The target was a bacterial FAS1-like dehydratase domain-containing protein. Its site comprised an exposed strand edge and the helices and loops beside it.

Target sequence: MGERRVDVSELKEKWTGWTFDEVRFEIEAEALSEFSLACGETVPRYTDPNDSDFQAAPSYAARFHGRRQMPEGFPVDLATSFDGGKSVEWKAPIRPGDSVVARSHIHDIFEKTGRSGGMMFIVHRMEFSNQDDQLVAIVDWKMIQKLK

Starting 81-residue minibinder: EDFFSDLLRKHYEKLAKALRQAPRFKVKYDDDNKFSFFLPFDDDDFDFDDFYGYPEPPVFKSPSAKKLFSFIFGDPFFNFF

Predicted starting complex, target first:
């Protein structure tokens, strides 16, 4: 029995720019230190809560996942999808006591062909803003969907 | 700008070292403010079946590297949802 192939160009046209999630995080000093130490950081501004300029390591936003959801109605098959990696772009400091909101949209959808067939890439962009509406980070998180 | 760019670059160097426990991932940080790690989907030899067939998680050289991967990808590793 034949199956319809996913039309990546149609999905890209329909879903690019679609906003779908908003999650707020409260920033705590202990979490900042813990992440920095896991990165191998030694600089007191990133590791020591008593430093006068204590703040998150520049990559800190990469730890956030949102609600781990795609937009309602978006056609994904979790059994044949996997994590394609992340990028983090630093914009401004994140400090203890900040209230940060991550807003998600589908930034891009594209196809690549590998040795085992086609792969659809979905770029989930999260834009992080603090309590003053300042953009502090941008994270792109790729999901890869194996095509039949 | 030069001082802050240097601190950002040095952080990304440390982060790259910590993440090299995942040999199929590549890192890129030639922009001052952006760090990426991702599958090498433009590599001619990449095969997702080899990736899924990986028999066990990467062996991490330190507890901090293992913790970092858990922070970024969640626990268990590669569980997207």

All structures and effects on binding described here were predicted by computation, not measured at the bench. Initially, the binder's second strand paired with target K86, V88 and W90, while its two helices lay around target A38 and C39. Each step mutated the incumbent, the best binder so far, and mutations were carried forward only where stated.

Step 1 combined L15F, F41M, K67E and F80A. L15 had touched target C39, F41 a patch around target F110, and F80 target D83, while K67 formed a salt bridge with target E34. The modelled interaction got weaker. F15 added target S59, but M41 and A80 held no lasting contact, and E67 probably turned an attraction to E34 into repulsion.

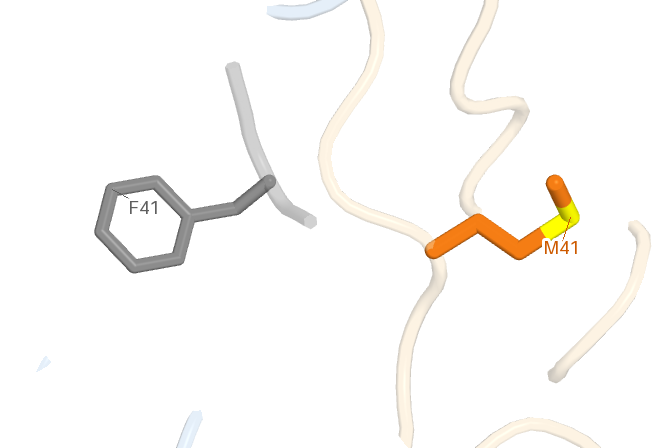
F41M, with the old binder overlaid on the new pose and no target residue near enough to draw; close-ups show old side chains gray, new ones orange and target residues blue. Each close-up shows one of several predicted models, with close polar atoms joined by dashes; the text follows the consensus of the predictions, so the two can differ.

Step 2 introduced F41Y, S64Y, K67W and F73K. F41 had lain near target F110, S64 and K67 against target A38, and F73 against target R68 and D83. The set was predicted to be harmful. The new aromatics kept similar neighbors, but K73 disengaged and W67 lacked the salt bridge to target E34; either loss may have mattered.

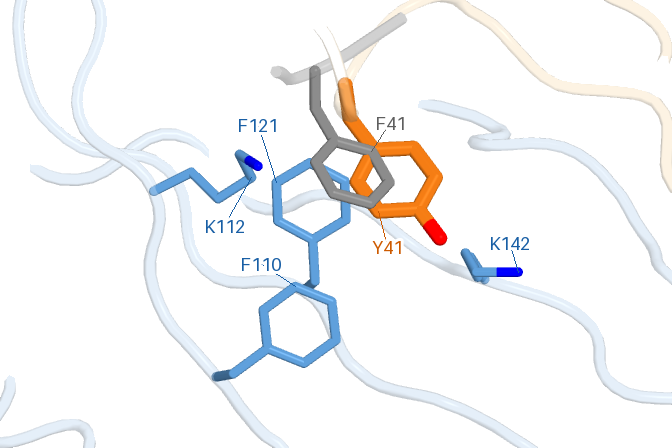
F41Y with target F110, K112, F121 and K142.

Step 3 was I72V, at a second-helix residue whose backbone hydrogen-bonded to target H65 and K86. It was predicted to be harmless. Valine lost the H65 bond but kept the other and rested against K86, suggesting that isoleucine's extra carbon was dispensable.

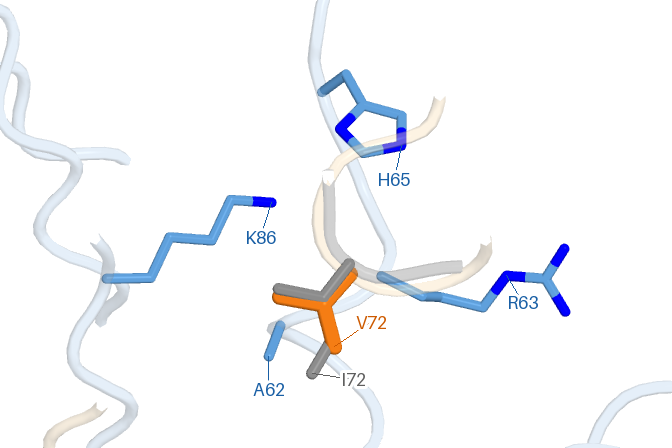
I72V with target A62, R63, H65 and K86.

Step 4 made S36T in the pairing strand, where serine touched target S87. The modelled interaction got much stronger, and this design became the incumbent. T36 still touched S87, while binder F35 settled onto target P58 and S59, and binder K14 hydrogen-bonded to target T42. Threonine's branched side chain favors extended backbones and plausibly steadied the strand.

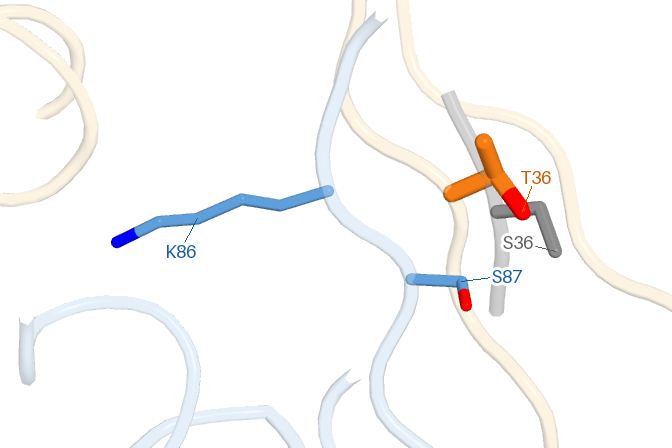
S36T with target K86 and S87.

Step 5 brought A18Q, F35L, D45R and F80Y. Binder F35 had covered target P58 and S59, F80 touched target F82, and A18 and D45 grazed target C39 and R115, respectively. Together they were predicted to be very harmful. Although Q18 and Y80 made new hydrogen bonds, L35 kept only its backbone pairing with target V88. The lost aromatic packing may have outweighed those gains.

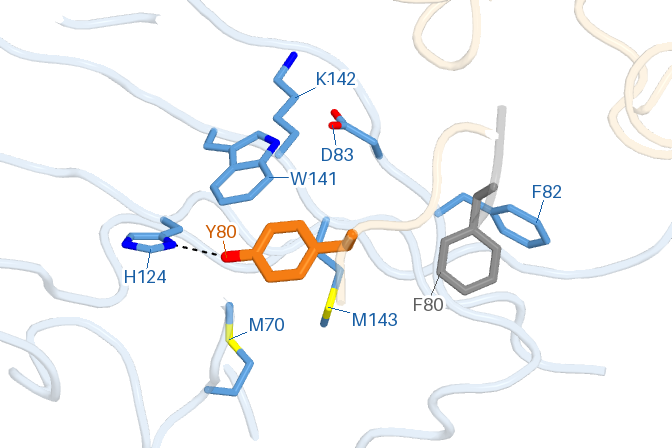
F80Y, overlaid on the new pose, with target M70, H124, W141 and M143.

Step 6 tested F38Y, F51Y, I72V and N79K. Only I72 had been firmly engaged, with target A62 and K86. The modelled interaction stayed about level. V72 preserved both contacts, and the others remained peripheral, which probably explains the tolerance.

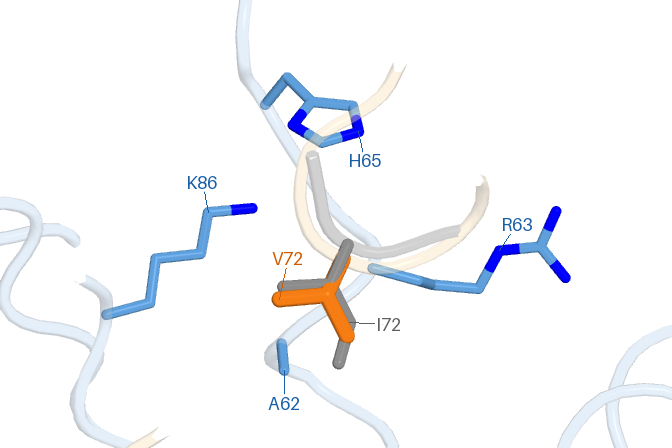
I72V beside target A62, R63, H65 and K86.

Step 7 comprised D32E, N33D, F48Y and D49E. D32 had brushed target E89, N33 paired with target W90, F48 touched target F82, M119 and K146, and D49 was free. A much weaker modelled interaction followed. Y48 retained only M119 and E49 bonded to target S116, while binder F35 left target P58 and S59. Added negative charge near E89 may have unsettled the strand, although D33 stayed paired.

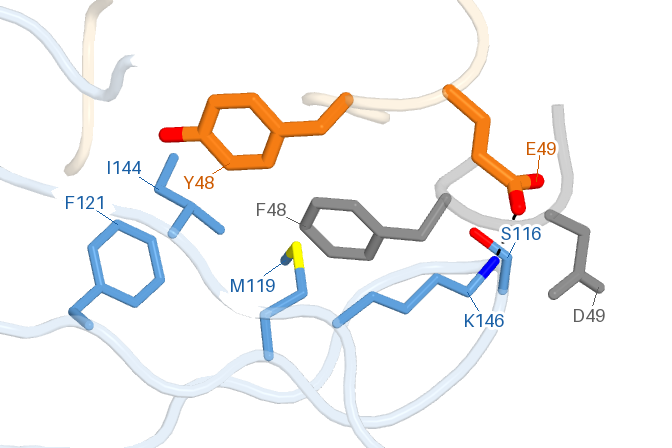
F48Y and D49E, overlaid on the new pose, with target S116, M119 and K146.

Step 8 made L8I, G53N, I72V and F73L. L8 had touched target P58 and W90, I72 target A62 and K86, and F73 target D83 and G85; G53 had no partner. The combination was predicted to be harmful. I8 kept its neighbors, but V72 moved to target F35 and L73 to target H65, and binder F35 lost its packing. Since I72V had been tolerated twice, the other mutations or their combination were likelier causes.

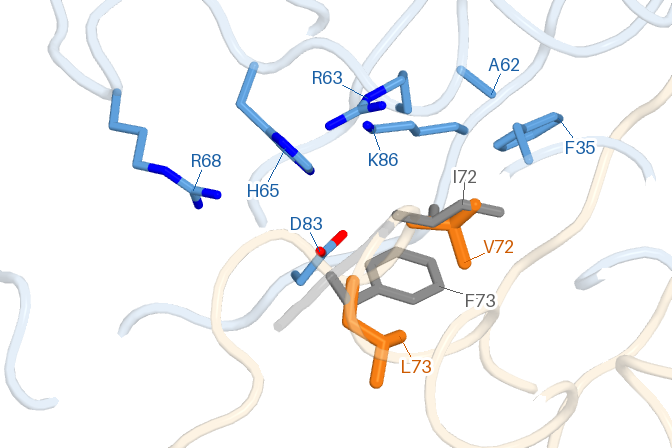
I72V and F73L with target F35, A62, H65, D83 and K86.

Step 9, S64A, altered a second-helix serine that skimmed target L37 and A38. Predicted binding hardly changed. Alanine sat against A38, so the hydroxyl apparently contributed little.

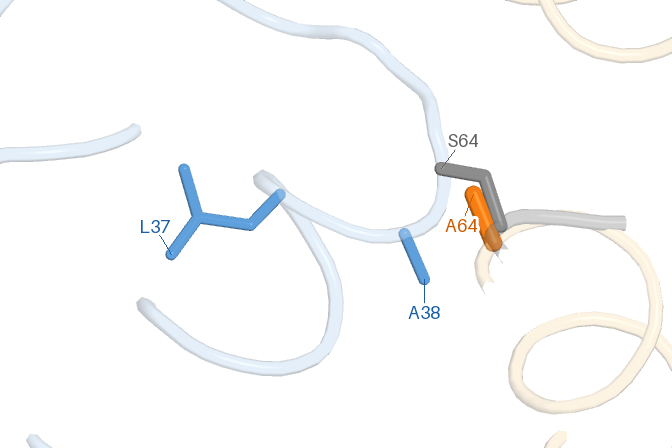
S64A with target L37 and A38.

Step 10 joined F35W, D43F, L68H and F80I. Binder F35 had rested on target P58 and S59, L68 on target F35, A38 and C39, and F80 on target F82; D43 shared a backbone bond with target R115. The set was predicted to be severely harmful. The binder could not be placed reliably, leaving no contacts to interpret. Crowding by tryptophan or burial of polar histidine were possible causes.

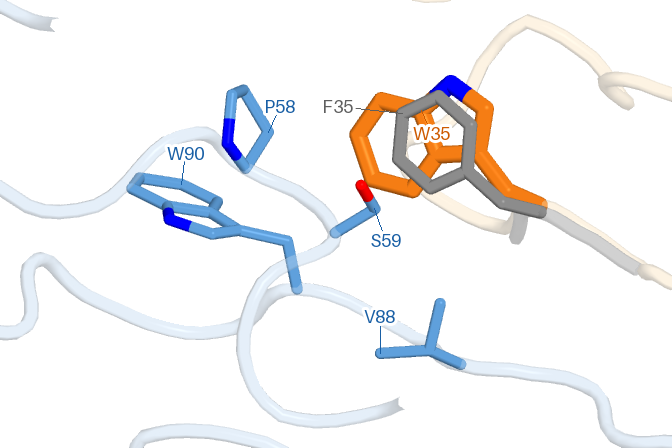
F35W with target P58, S59, V88 and W90.

Step 11 was F48E, replacing a loop ring that touched target F82, M119 and K146. It was predicted to be harmless. Glutamate only grazed K146, implying that this hydrophobic contact was expendable.

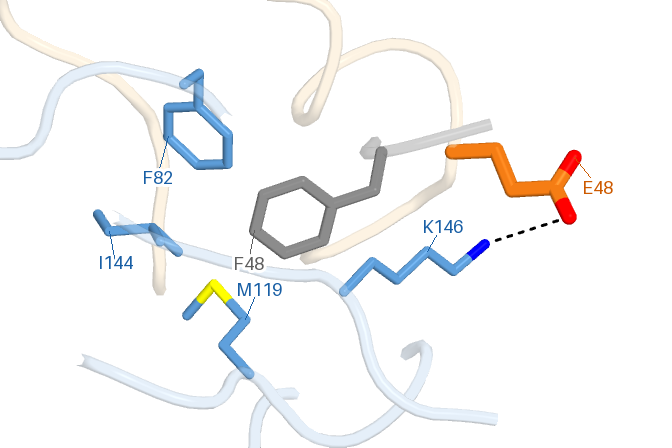
F48E with target F82, M119, I144 and K146.

Step 12 introduced A18L, T36I, D43E and F77I. A18 had lain loosely by target C39, T36 touched target S87, D43 bonded to target R115, and F77 was unengaged. The modelled interaction weakened. I36 kept S87 and E43 formed a salt bridge with target K142, but the contacts binder F35 and K14 had gained in step 4 disappeared. Branching alone may not suffice at position 36, though this mutation was not isolated.

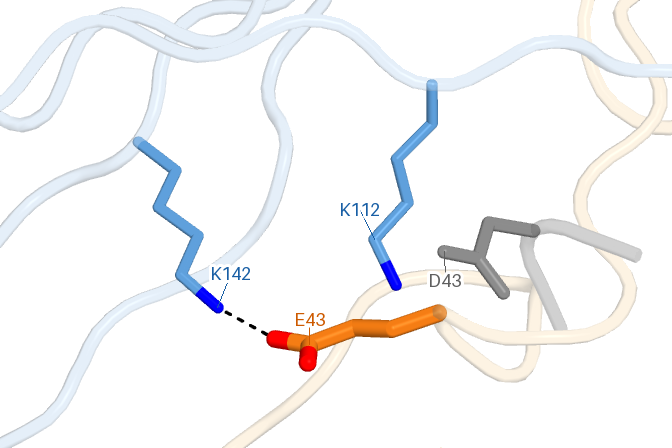
D43E, overlaid on the new pose, with target K112 and K142.

Step 13 made the loop mutations F46V, F77Q, F78Y and F80K. F46 and F80 had touched target F82, and the other two had little contact. The predicted effect was neutral. V46 reached target M119 and K80 target L78, A79 and S81, perhaps exchanging contacts of similar worth.

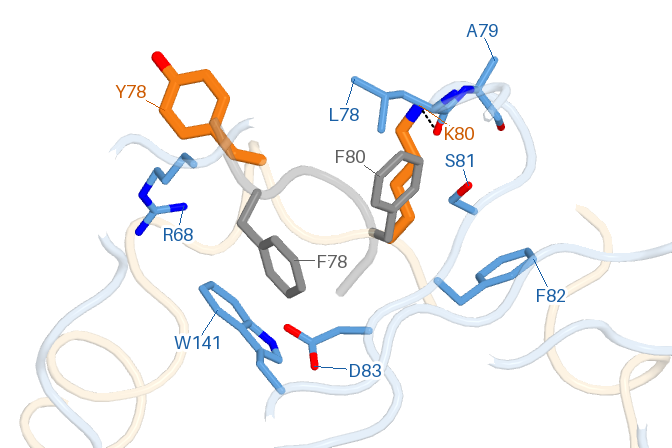
F80K and F78Y with target R68, L78, A79, S81 and F82.

Step 14 combined D32E, F35R, D75E and F81S. Binder F35 had covered target P58 and S59 and paired with target V88, whereas the others made glancing contacts. These mutations were predicted to be harmless. The pose shifted: R35 lay against target S87 and E89, and binder K34 and T36 took over pairing with target W90 and V88. Slipping the strand by one residue probably accommodated arginine beside an acidic partner.

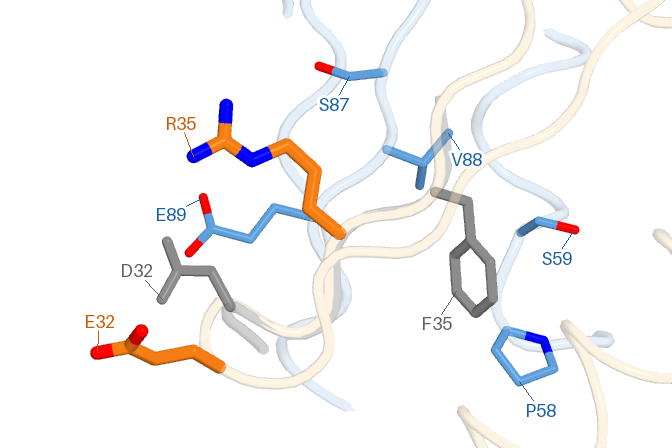
F35R and D32E with target P58, S59, S87, V88 and E89.

Step 15, F46P, replaced a loop residue lying on target F82. The modelled interaction was about as strong as before. Proline made no persistent contact, so this ring also seemed unnecessary.

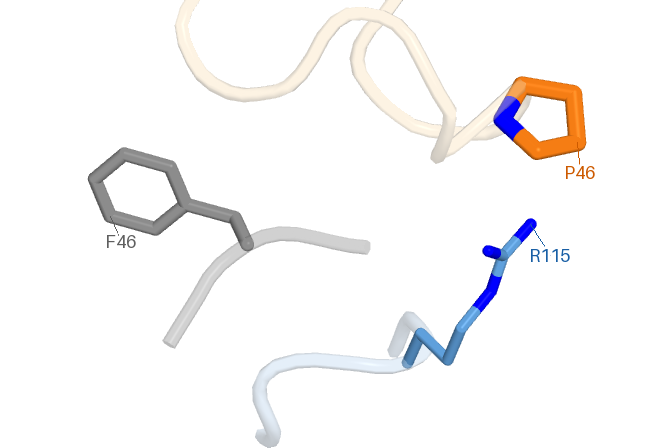
F46P, overlaid on the new pose, with target R115.

Step 16 applied F51V to a loop residue with no stable partner in the incumbent. Predicted binding was essentially unchanged. Valine reached target F82, apparently a contact of little value.

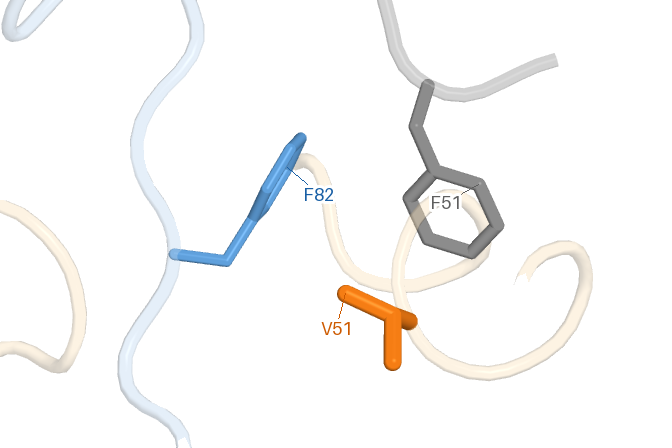
F51V, overlaid on the new pose, with target F82.

Step 17 tested N33T, F37Y, D49E and F77Y. N33 had paired with target W90, and F37 lay on target S59 and A62; D49 and F77 were free. The modelled interaction became far weaker. Backbone pairing survived and E49 gained a salt bridge to target K146, but Y37 moved to target G85 and K86, and binder F35 lost its packing. The added hydroxyl may have fitted poorly against A62, although D49E had also featured in step 7 and could not be excluded.

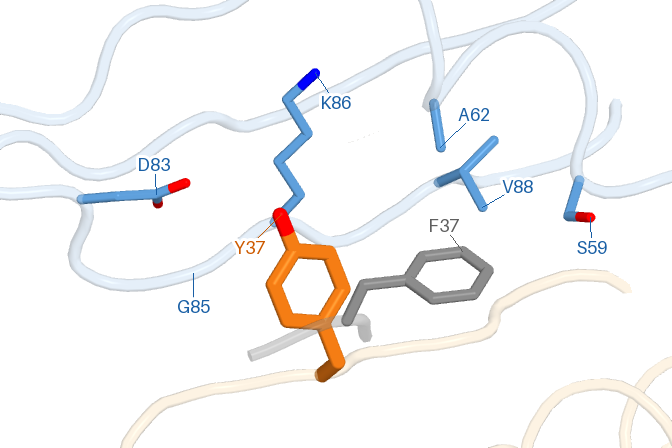
F37Y with target S59, A62, G85 and K86.

Step 18 brought together L7Q, L8A, F46P and F48E. In the first helix, L7 had touched target R45, and L8 target P58 and W90; both loop rings touched target F82. The set was predicted to be helpful and became the incumbent. Q7 hydrogen-bonded to target R45 and Y46, A8 kept W90, and binder F4 reached target K91 and A92, while P46 and E48 largely disengaged. Because each loop mutation had been neutral alone, the helix pair probably supplied the gain, perhaps through polar bonding and a closer fit.

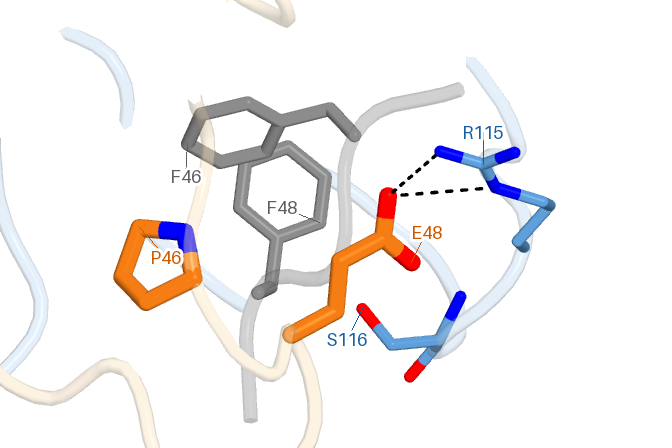
F48E and F46P, overlaid on the new pose, with target R115 and S116.

Step 19 made K14N, G74T, F80E and F81V. K14 had formed a salt bridge with target E41 and a hydrogen bond with target T42; the others scarcely met the target. The modelled interaction held roughly steady. N14 hydrogen-bonded to E41 and T74 touched target H65, R68 and W141, possibly offsetting the lost charge pair.

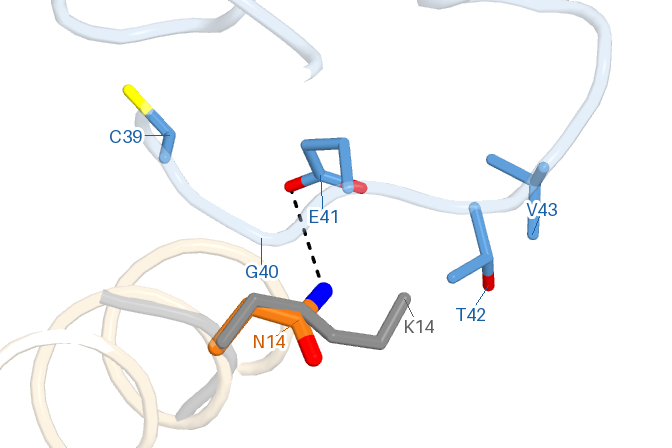
K14N with target G40, E41 and T42.

The best design came from step 18 and carried L7Q, L8A, S36T, F46P and F48E. Its interface was confidently modelled, with predicted binding far stronger than at the start.

Final sequence: EDFFSDQARKHYEKLAKALRQAPRFKVKYDDDNKFTFFLPFDDDDPDEDDFYGYPEPPVFKSPSAKKLFSFIFGDPFFNFF

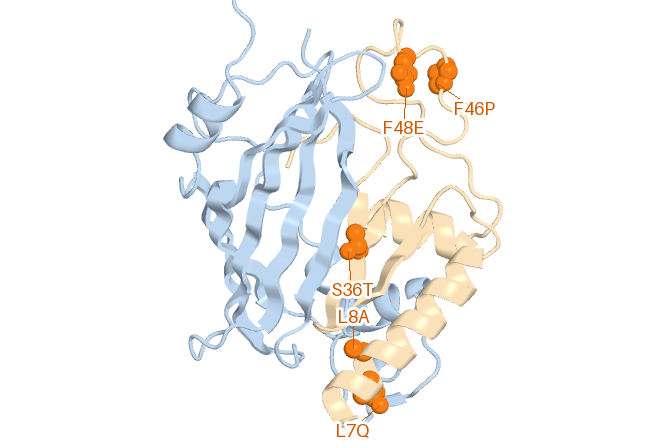
The final complex, with the target pale blue, the binder pale orange and side chains differing from the start as orange spheres.

Overall, the predictions favored a binder strand paired with target K86, V88 and W90, with threonine at position 36 and phenylalanines at 35 and 37 covering target P58, S59 and A62. In the first helix, they favored glutamine at 7, facing target R45 and Y46, together with a small residue at 8. Binder H11, bonded to target E41 and S59, and the hydrophobic binder residues L68 and F71, against target F35, also carried the modelled interface, though none was varied alone. Binder loop positions 46, 48 and 51 did not individually need aromatic rings. The predictions disfavored combinations that placed leucine or tryptophan at binder position 35, tyrosine at 37 or histidine at 68, or replaced binder K67 or F73, and new loop contacts did not rescue those that loosened the strand's aromatic packing.